# Nanobody variants against an Actinomycetes universal stress protein

Target, a universal stress protein from Actinomycetes: MSVLVFHKPTPEGAEAVRAGAQQAAFFGTTLVVHNVPLDAAEAEEVVALASGAATGAGVEFITVLGPDDGGTGVDEFLAAAAEPGVDLLVLGIRHRTPVGKLILGSTEQQILLDAPRPVLAVKA

Starting nanobody: EVQLVESGGGLVQPGRSLTLSCAASGFTVSDYNMGWYRQAPGKQRELVAAIVRRHTNYADSVKGRFTISRDNAKNSIYLQMNSLRPEDTALYYCAATPYTSITRYWGQGTQVTVSS

In silico complex, binder last:
């Protein structure tokens, strides 16, 4: 069984990685982080965050790079989410604005509407 | 073709050390999520140690005793197992998952038996 995280280079994306790692560690399942940056230094930061959030519990951990063609990575994530054995998807969403309105980007909307599995939405 | 070949297993006394090796072909080890797993009779396969980019991760039961390493020049990963215990007895597998997909590749395994 596995927990899939959609990473973004944003505070809420980082929170999604941390929360996903905690969920995988708590339930003893595999963590898969999608849309990992192509840049090696940025990718290393994502790996370090996931490893630290799992508290070194030996969680099986897999990273999947984002597309190298300028795409958003959402189609790849949703395709992986449809595979057997996926239990939970984790997605970061923004806080409400100072005027109180929740703003979901197009990526967040697509995942929430099209996800074939439960989604844990987290805030920074 | 992706291939992983483990070696270095054997029968050892408690407290002794072994080094396992996993030689990879068909891919570059630094481009893959790499790890060591083990399966004891009647138990599920479990993660022992993983190396993902520059980070290592260990099962709690082996921390401080086992060390995973990667040698890019030899396209191999290793597991240094110190202070071996009877409960470390298992079939040890090398595994690889590319950074571009969730496809998992496994070696054939190498047996480690820790017994008096």
């Amino acid at each position: 069984m596995s927990v899939l995280v959609f990473h973004k280079p944003t505070p809420e994306g980082a929170e999604a990685v941390r929360a996903g790692a905690q969920q995988a560690a708590f339930f003893g399942t595999t963590l898969v982080v999608h849309n990992v940056p192509l840049d090696a230094a940025e990718a290393e930061e994502v790996v370090a965050l996931a490893s630290g959030a799992a508290t070194g519990a030996g969680v099986e951990f897999i990273t999947v790079l984002g597309p190298d063609d300028g795409g958003t990575g959402v189609d790849e994530f949703l395709a992986a989410a449809a595979e057997p054995g996926v239990d939970l998807l984790v997605l970061g969403i923004r806080h409400r604005t100072p005027v109180g309105k929740l703003i979901l980007g197009s990526t967040e909307q697509q995942i929430l509407l099209d996800a074939p599995r439960p989604v844990l939405a987290v805030k920074a | 073709e992706v291939q992983l070949v483990e070696s270095g297993g054997g029968l050892v006394q408690p407290g002794r050390s072994l080094t396992l090796s996993c030689a990879a072909s068909g891919f570059t080890v630094s481009d893959y999520n790499m790890g060591w797993y083990r399966q004891a009779p009647g138990k599920q396969r479990e993660l022992v140690a993983a190396i993902v980019r520059r980070h290592t991760n260990y099962a709690d039961s082996v921390k401080g005793r086992f060390t995973i390493s990667r040698d890019n020049a030899k396209n191999s990963i290793y597991l240094q197992m110190n202070s071996l215990r009877p409960e470390d007895t298992a079939l040890y597998y090398c595994a690889a998952t590319p950074y571009t997909s969730i496809t998992r590749y496994w070696g054939q395994g190498t047996q480690v038996t820790v017994s008096s």

The site combines a target helix, bearing Glu44, Val47 and Ala48, with the strand from Phe61 to Leu65 and the loop residue Glu60. The nanobody's CDR2 lies against the helix, CDR1 and CDR3 meet the strand, and framework residues cover Glu60.

All structures and binding outcomes here are computed, not measured. Numbering is sequential along each chain and follows no antibody scheme. Every mutation is in the nanobody and is made on the running best, initially the starting sequence.

1. Tyr99 rests against target Leu65 and shares a backbone hydrogen bond with it, while Ile102 touches target Glu83. Do Tyr99→Leu and Ile102→Thr compromise predicted binding? Yes, they do. No reliable pose emerges, and this design alone cannot show which mutation is responsible.

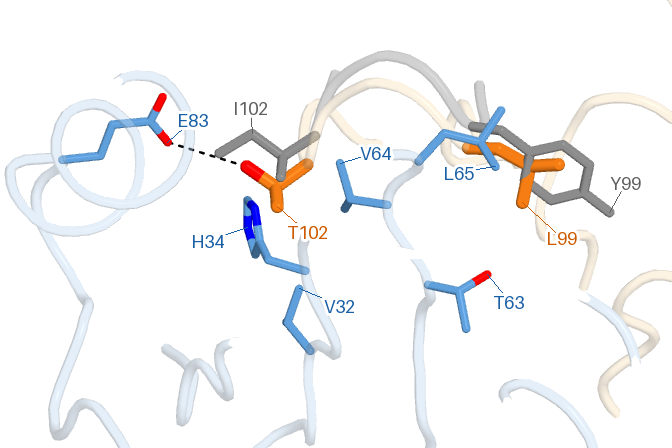
Tyr99→Leu and Ile102→Thr near target Leu65 and Glu83, with old side chains gray, new ones orange and target residues blue. Dashes in these pictures mark polar contacts in a single prediction; only those that persist from model to model count as bonds in the text.

2. Arg53 lies against Glu44 and Val47 on the target helix. Is Arg53→Leu positive, negative or null for predicted affinity? Strongly negative, most likely. The nanobody has no convincing placement, so contacts cannot explain the loss.

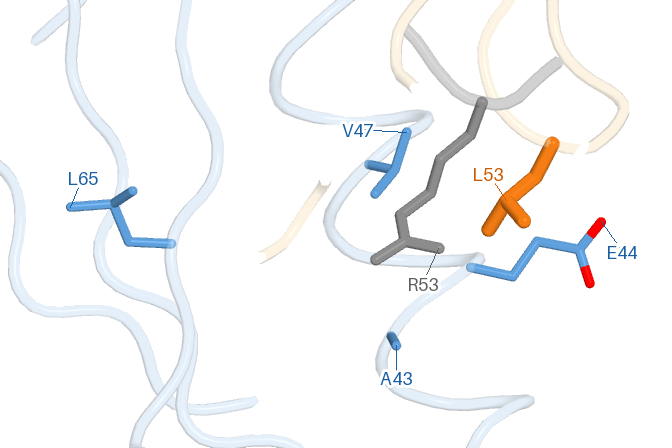
Arg53→Leu near target Ala43, Glu44 and Val47.

3. Asn33 touches target Ile62 and hydrogen-bonds to Thr63, while Arg53 meets the helix. Does a design with Asn33→Gln and Arg53→Leu clear the bar set by the running best? Yes, it surpasses it in predicted binding, and both mutations carry forward. Gln33 keeps the hydrogen bonds and adds packing against target Thr63, and Leu53 covers target Ala43, Glu44 and Val47. Only Gln33 separates this from design 2, so its extra length probably helps seat the nanobody on the strand.

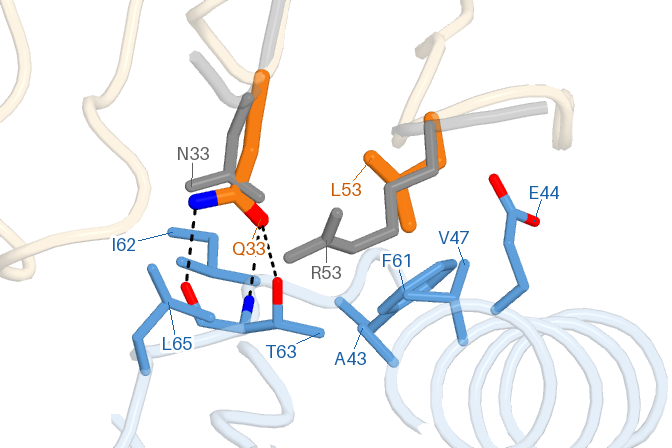
Asn33→Gln and Arg53→Leu with target Ala43, Glu44, Val47, Ile62 and Thr63.

4. Ser101 in CDR3 grazes target Val64. With Ser101→Asp, would the nanobody be expected to hold on more firmly? No, far less firmly. Asp101 only brushes target Thr63, Val64 and Leu65, the pose moves, and the nanobody's Gln33 loses a hydrogen bond to Thr63. A negative charge may be hard to accommodate beside this uncharged stretch.

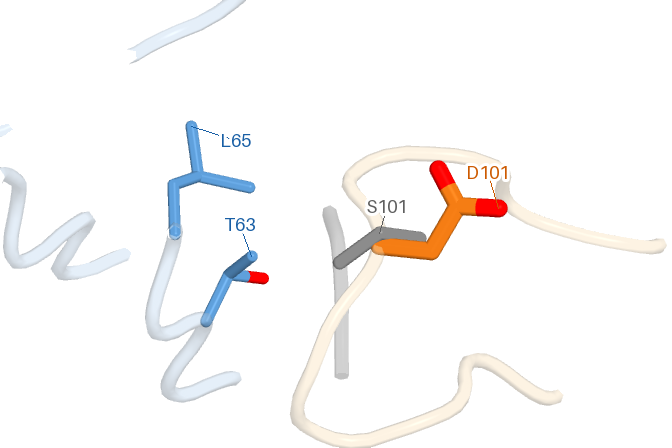
Ser101→Asp near target Thr63 and Leu65, with the old binder overlaid on the new pose.

5. Gln33 holds target Ile62 and Thr63, and His55 rests on target Val47 and Ala48. Do Gln33→Ser and His55→Ser improve predicted binding, or are they a liability? They are a serious liability, leaving no dependable pose. Shortening both side chains plausibly removes support from strand and helix at once.

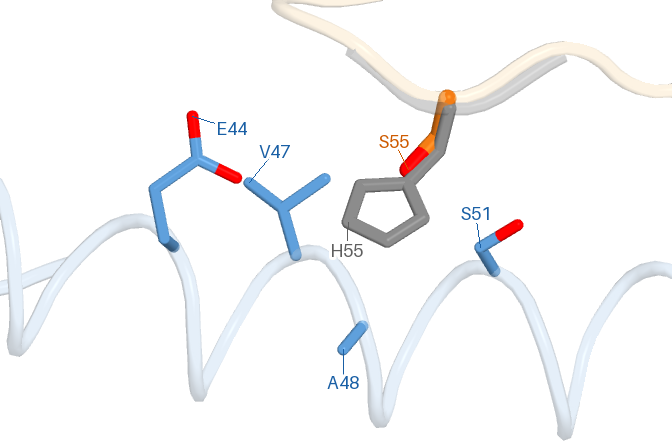
His55→Ser near target Val47 and Ala48, with the variant overlaid on the earlier pose.

6. In the running best, Ile102 only skims target Val32 and Val64. Does Ile102→Tyr compromise modelled binding? Yes, it does, although the ring packs against target Val32, Ile62 and Ala80. The added contact does not explain the loss, but the position may tolerate bulk poorly.

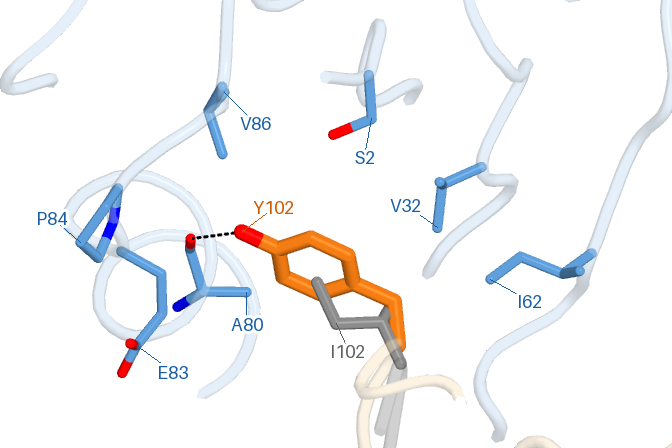
Ile102→Tyr among target Val32, Ile62 and Ala80.

7. Gln33 hydrogen-bonds to target Thr63, while Asn57 bonds to the backbone of target Val59 and touches Phe61. How do Gln33→Leu and Asn57→Arg rate for predicted affinity? Strongly negative, most likely. No trustworthy pose is found. Leucine's side chain cannot form hydrogen bonds and arginine may crowd the target loop, but their effects are not separated here.

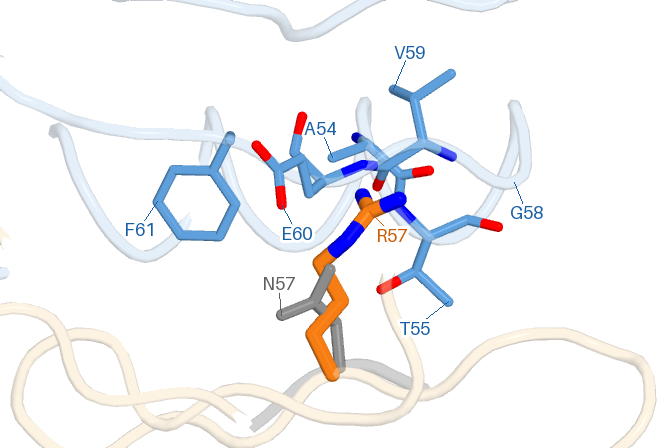
Asn57→Arg near target Val59, Glu60 and Phe61, with the variant overlaid on the earlier pose.

8. Gln33 reaches both the backbone and the side chain of target Thr63. Does Gln33→Ser alone at least match the running best? No, its predicted binding falls far short, and its placement is uncertain. Serine can form hydrogen bonds but is probably too short to make these.

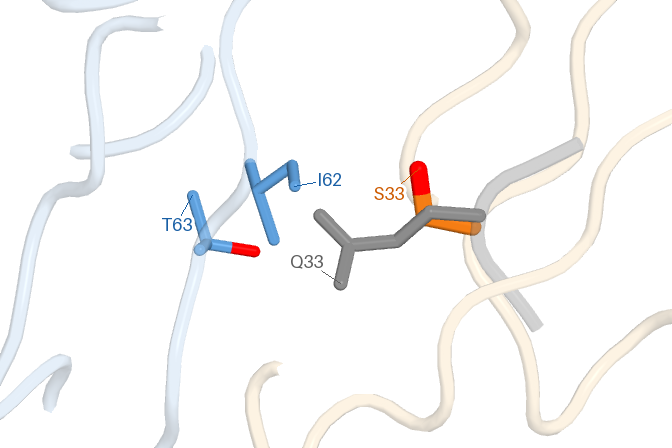
Gln33→Ser beside target Ile62 and Thr63.

9. Arg54 forms a salt bridge with target Glu44, and Gln33 bonds to the strand. With Gln33→Leu and Arg54→Tyr, would the modelled grip be firmer? No, far weaker, with no settled pose. The pair removes both an amide and a positive charge, and either loss could matter.

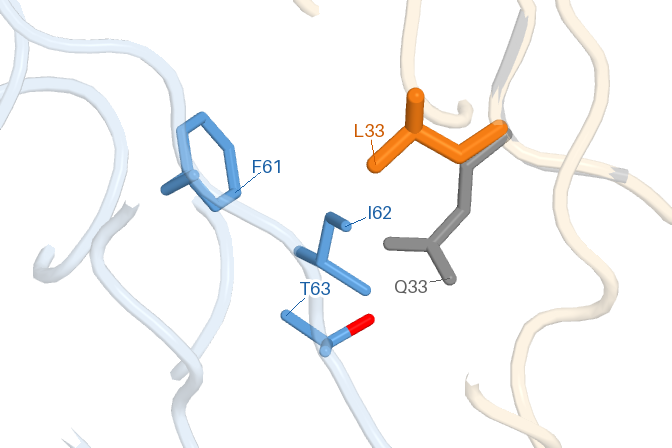
Gln33→Leu near target Phe61, Ile62 and Thr63, with the variant overlaid on the earlier pose.

10. His55 sits against Val47 and Ala48 on the target helix. Does His55→Gln improve binding, or is it a liability? It improves predicted binding and joins the running best. Gln55 touches the same residues, so the contacts leave the gain unexplained. A flexible amide may simply fit better than a ring.

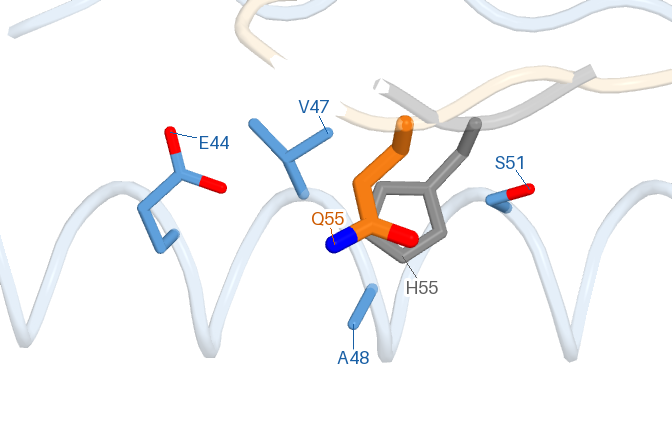
His55→Gln beside target Val47, Ala48 and Ser51.

11. Thr97 in CDR3 makes only glancing contact with target Ile62. Does Thr97→Ser compromise computed binding? Yes, it does. The pose shifts, bringing Ser97 against target Phe61. The nanobody's Asn57 gains a hydrogen bond to the backbone of target Val59, while its Gln55 loses target Ala48. Threonine's methyl group may help keep the nanobody aligned.

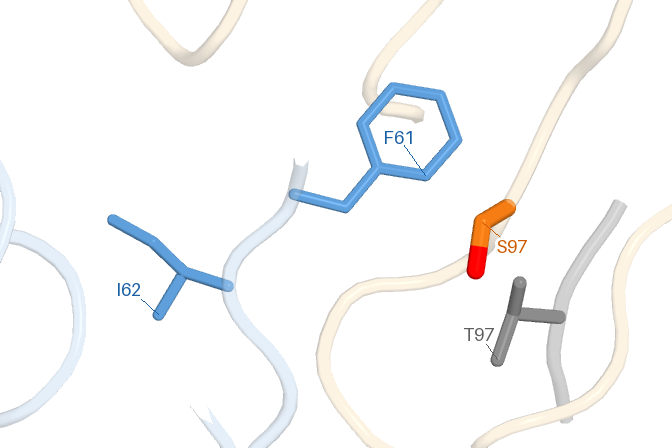
Thr97→Ser near target Phe61 and Ile62.

12. Leu53 spans target Ala43, Glu44 and Val47. Does Leu53→Val measure up to the running best? No, it is predicted to fall short. Val53 reaches only Val47, and a new hydrogen bond from the nanobody's Asn57 to target Ser51 apparently fails to repay the lost packing.

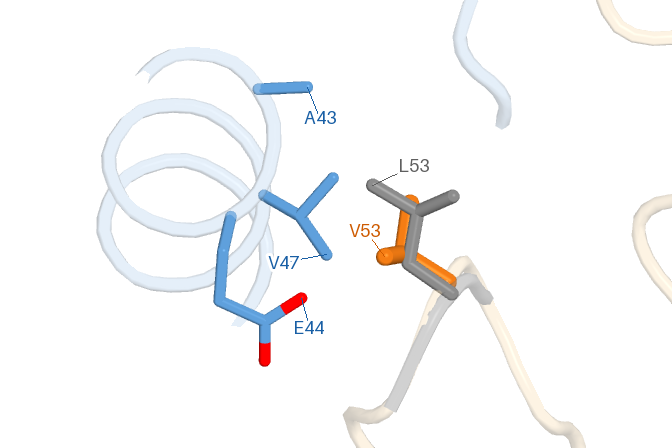
Leu53→Val against target Ala43, Glu44 and Val47.

13. Ile102 now packs against target Val32 and Ile62. With Ile102→Thr, would the nanobody be expected to hold on more firmly? Yes, more firmly, and this becomes the running best. Thr102 lightly touches target Val32, His34, Ile62, Val64 and Glu83. A small polar residue may suit this mixed surface better than isoleucine or tyrosine. The gain also points to Tyr99→Leu as the problem in design 1, though the background differs.

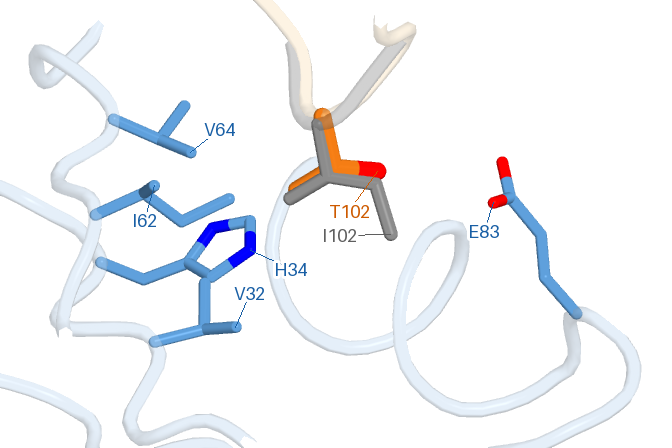
Ile102→Thr among target Val32, His34, Ile62, Val64 and Glu83.

14. Gln33 still lies against target Ile62 and bonds to Thr63. Is Gln33→His an improvement or a liability? It is a severe liability for predicted binding. The nanobody moves, and His33 merely grazes target Phe61 and Ile62. The rigid ring probably cannot place its polar atoms where the amide does.

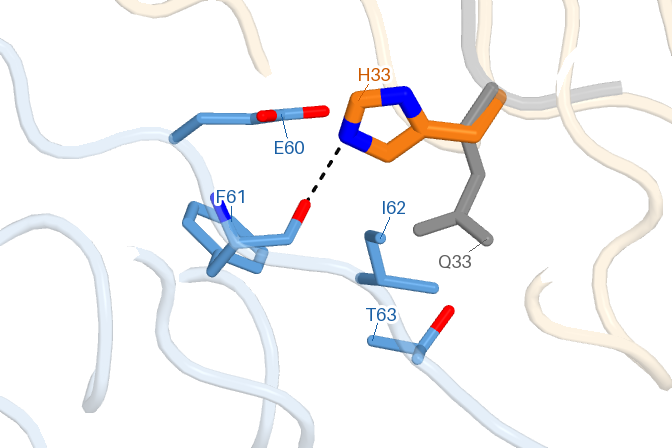
Gln33→His near target Phe61, Ile62 and Thr63.

15. Gln33→Asn shortens the side chain that meets target Ile62 and Thr63 while keeping its amide. Does it compromise predicted binding? Yes, greatly. Asn33 retains the hydrogen bonds and the Ile62 contact but no longer packs against Thr63. This suggests that reach and fit matter even when the bonds survive.

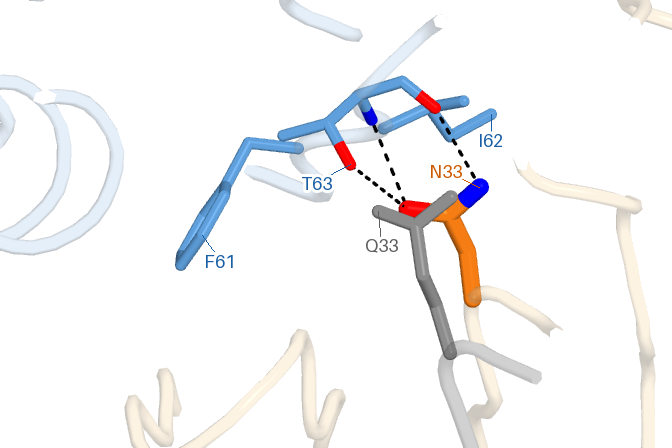
Gln33→Asn beside target Phe61, Ile62 and Thr63.

16. Arg54 leans on target Glu44, and Thr102 skims the patch around target Val32. Are Arg54→Asn and Thr102→Ile positive, negative or null for computed affinity? Negative, most likely. Asn54 finds no lasting contact, and Ile102 again presses on target Val32 and Ile62. The nanobody's Leu53 and Gln55 lose target Glu44 and Ser51, respectively. Undoing design 13 could account for the decline, so the share due to Asn54 is unclear.

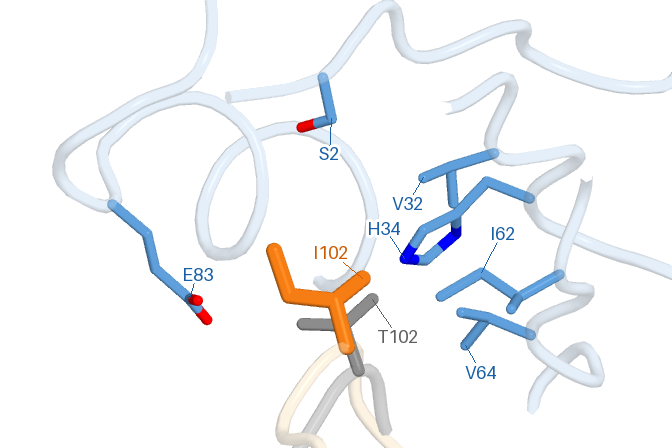
Thr102→Ile among target Val32, His34, Ile62 and Glu83.

17. Gln33→Ala leaves a methyl group where glutamine meets target Ile62 and Thr63. Does this design clear the bar of the running best? No, its predicted binding falls far short. There is no reliable pose, probably because alanine offers neither the reach nor the hydrogen bonds.

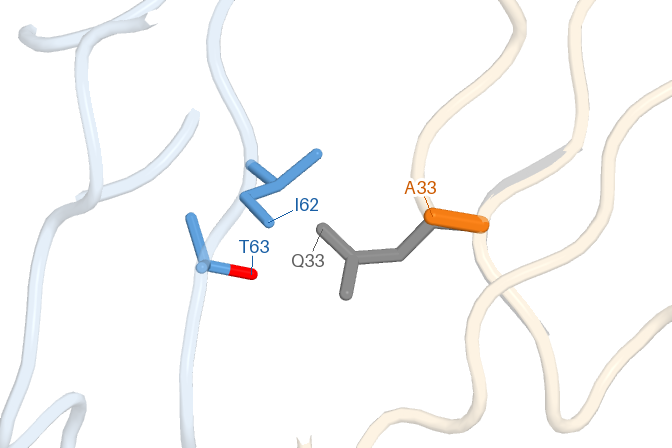
Gln33→Ala near target Ile62 and Thr63, with the variant overlaid on the earlier pose.

The best overall is design 13, which carries Asn33→Gln, Arg53→Leu, His55→Gln and Ile102→Thr. It is predicted to bind far better than the start, and its interface is modelled with confidence.

Final nanobody: EVQLVESGGGLVQPGRSLTLSCAASGFTVSDYQMGWYRQAPGKQRELVAAIVLRQTNYADSVKGRFTISRDNAKNSIYLQMNSLRPEDTALYYCAATPYTSTTRYWGQGTQVTVSS

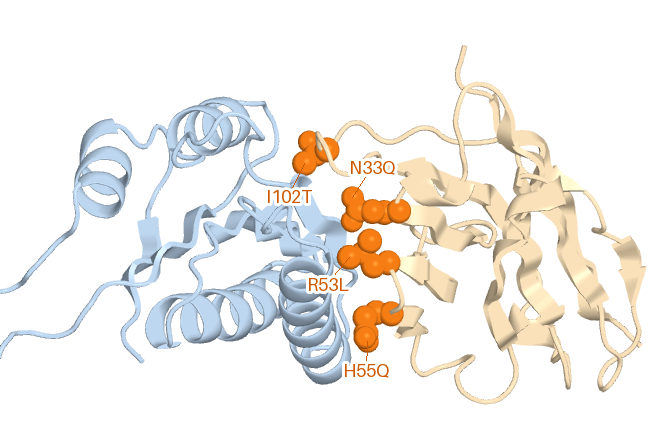
The whole final complex, with the target pale blue, the nanobody pale orange and side chains that differ from the start as orange spheres.

The predictions favor, above all, glutamine at nanobody position 33, an amide long enough both to hydrogen-bond with target Thr63 and to pack against it. Along the target helix, they prefer leucine to the shorter valine at 53 and glutamine to histidine at 55. Leu53 fares well only alongside Gln33.

Other nanobody residues complete the modelled interface, though none is varied alone. Hydrophobic Val52 meets target Val47 and Phe61, Arg54 rests on target Glu44, and Tyr99 packs and pairs its backbone with target Leu65. Target Glu60 receives a hydrogen bond from Tyr37, packing from Leu47 and a salt bridge from Arg104.

In CDR3, the predictions favor threonine at both 97 and 102. They argue against aspartate at 101, against any of the tested replacements for Gln33, and against a bulkier residue at 102, even one that touches the target more closely.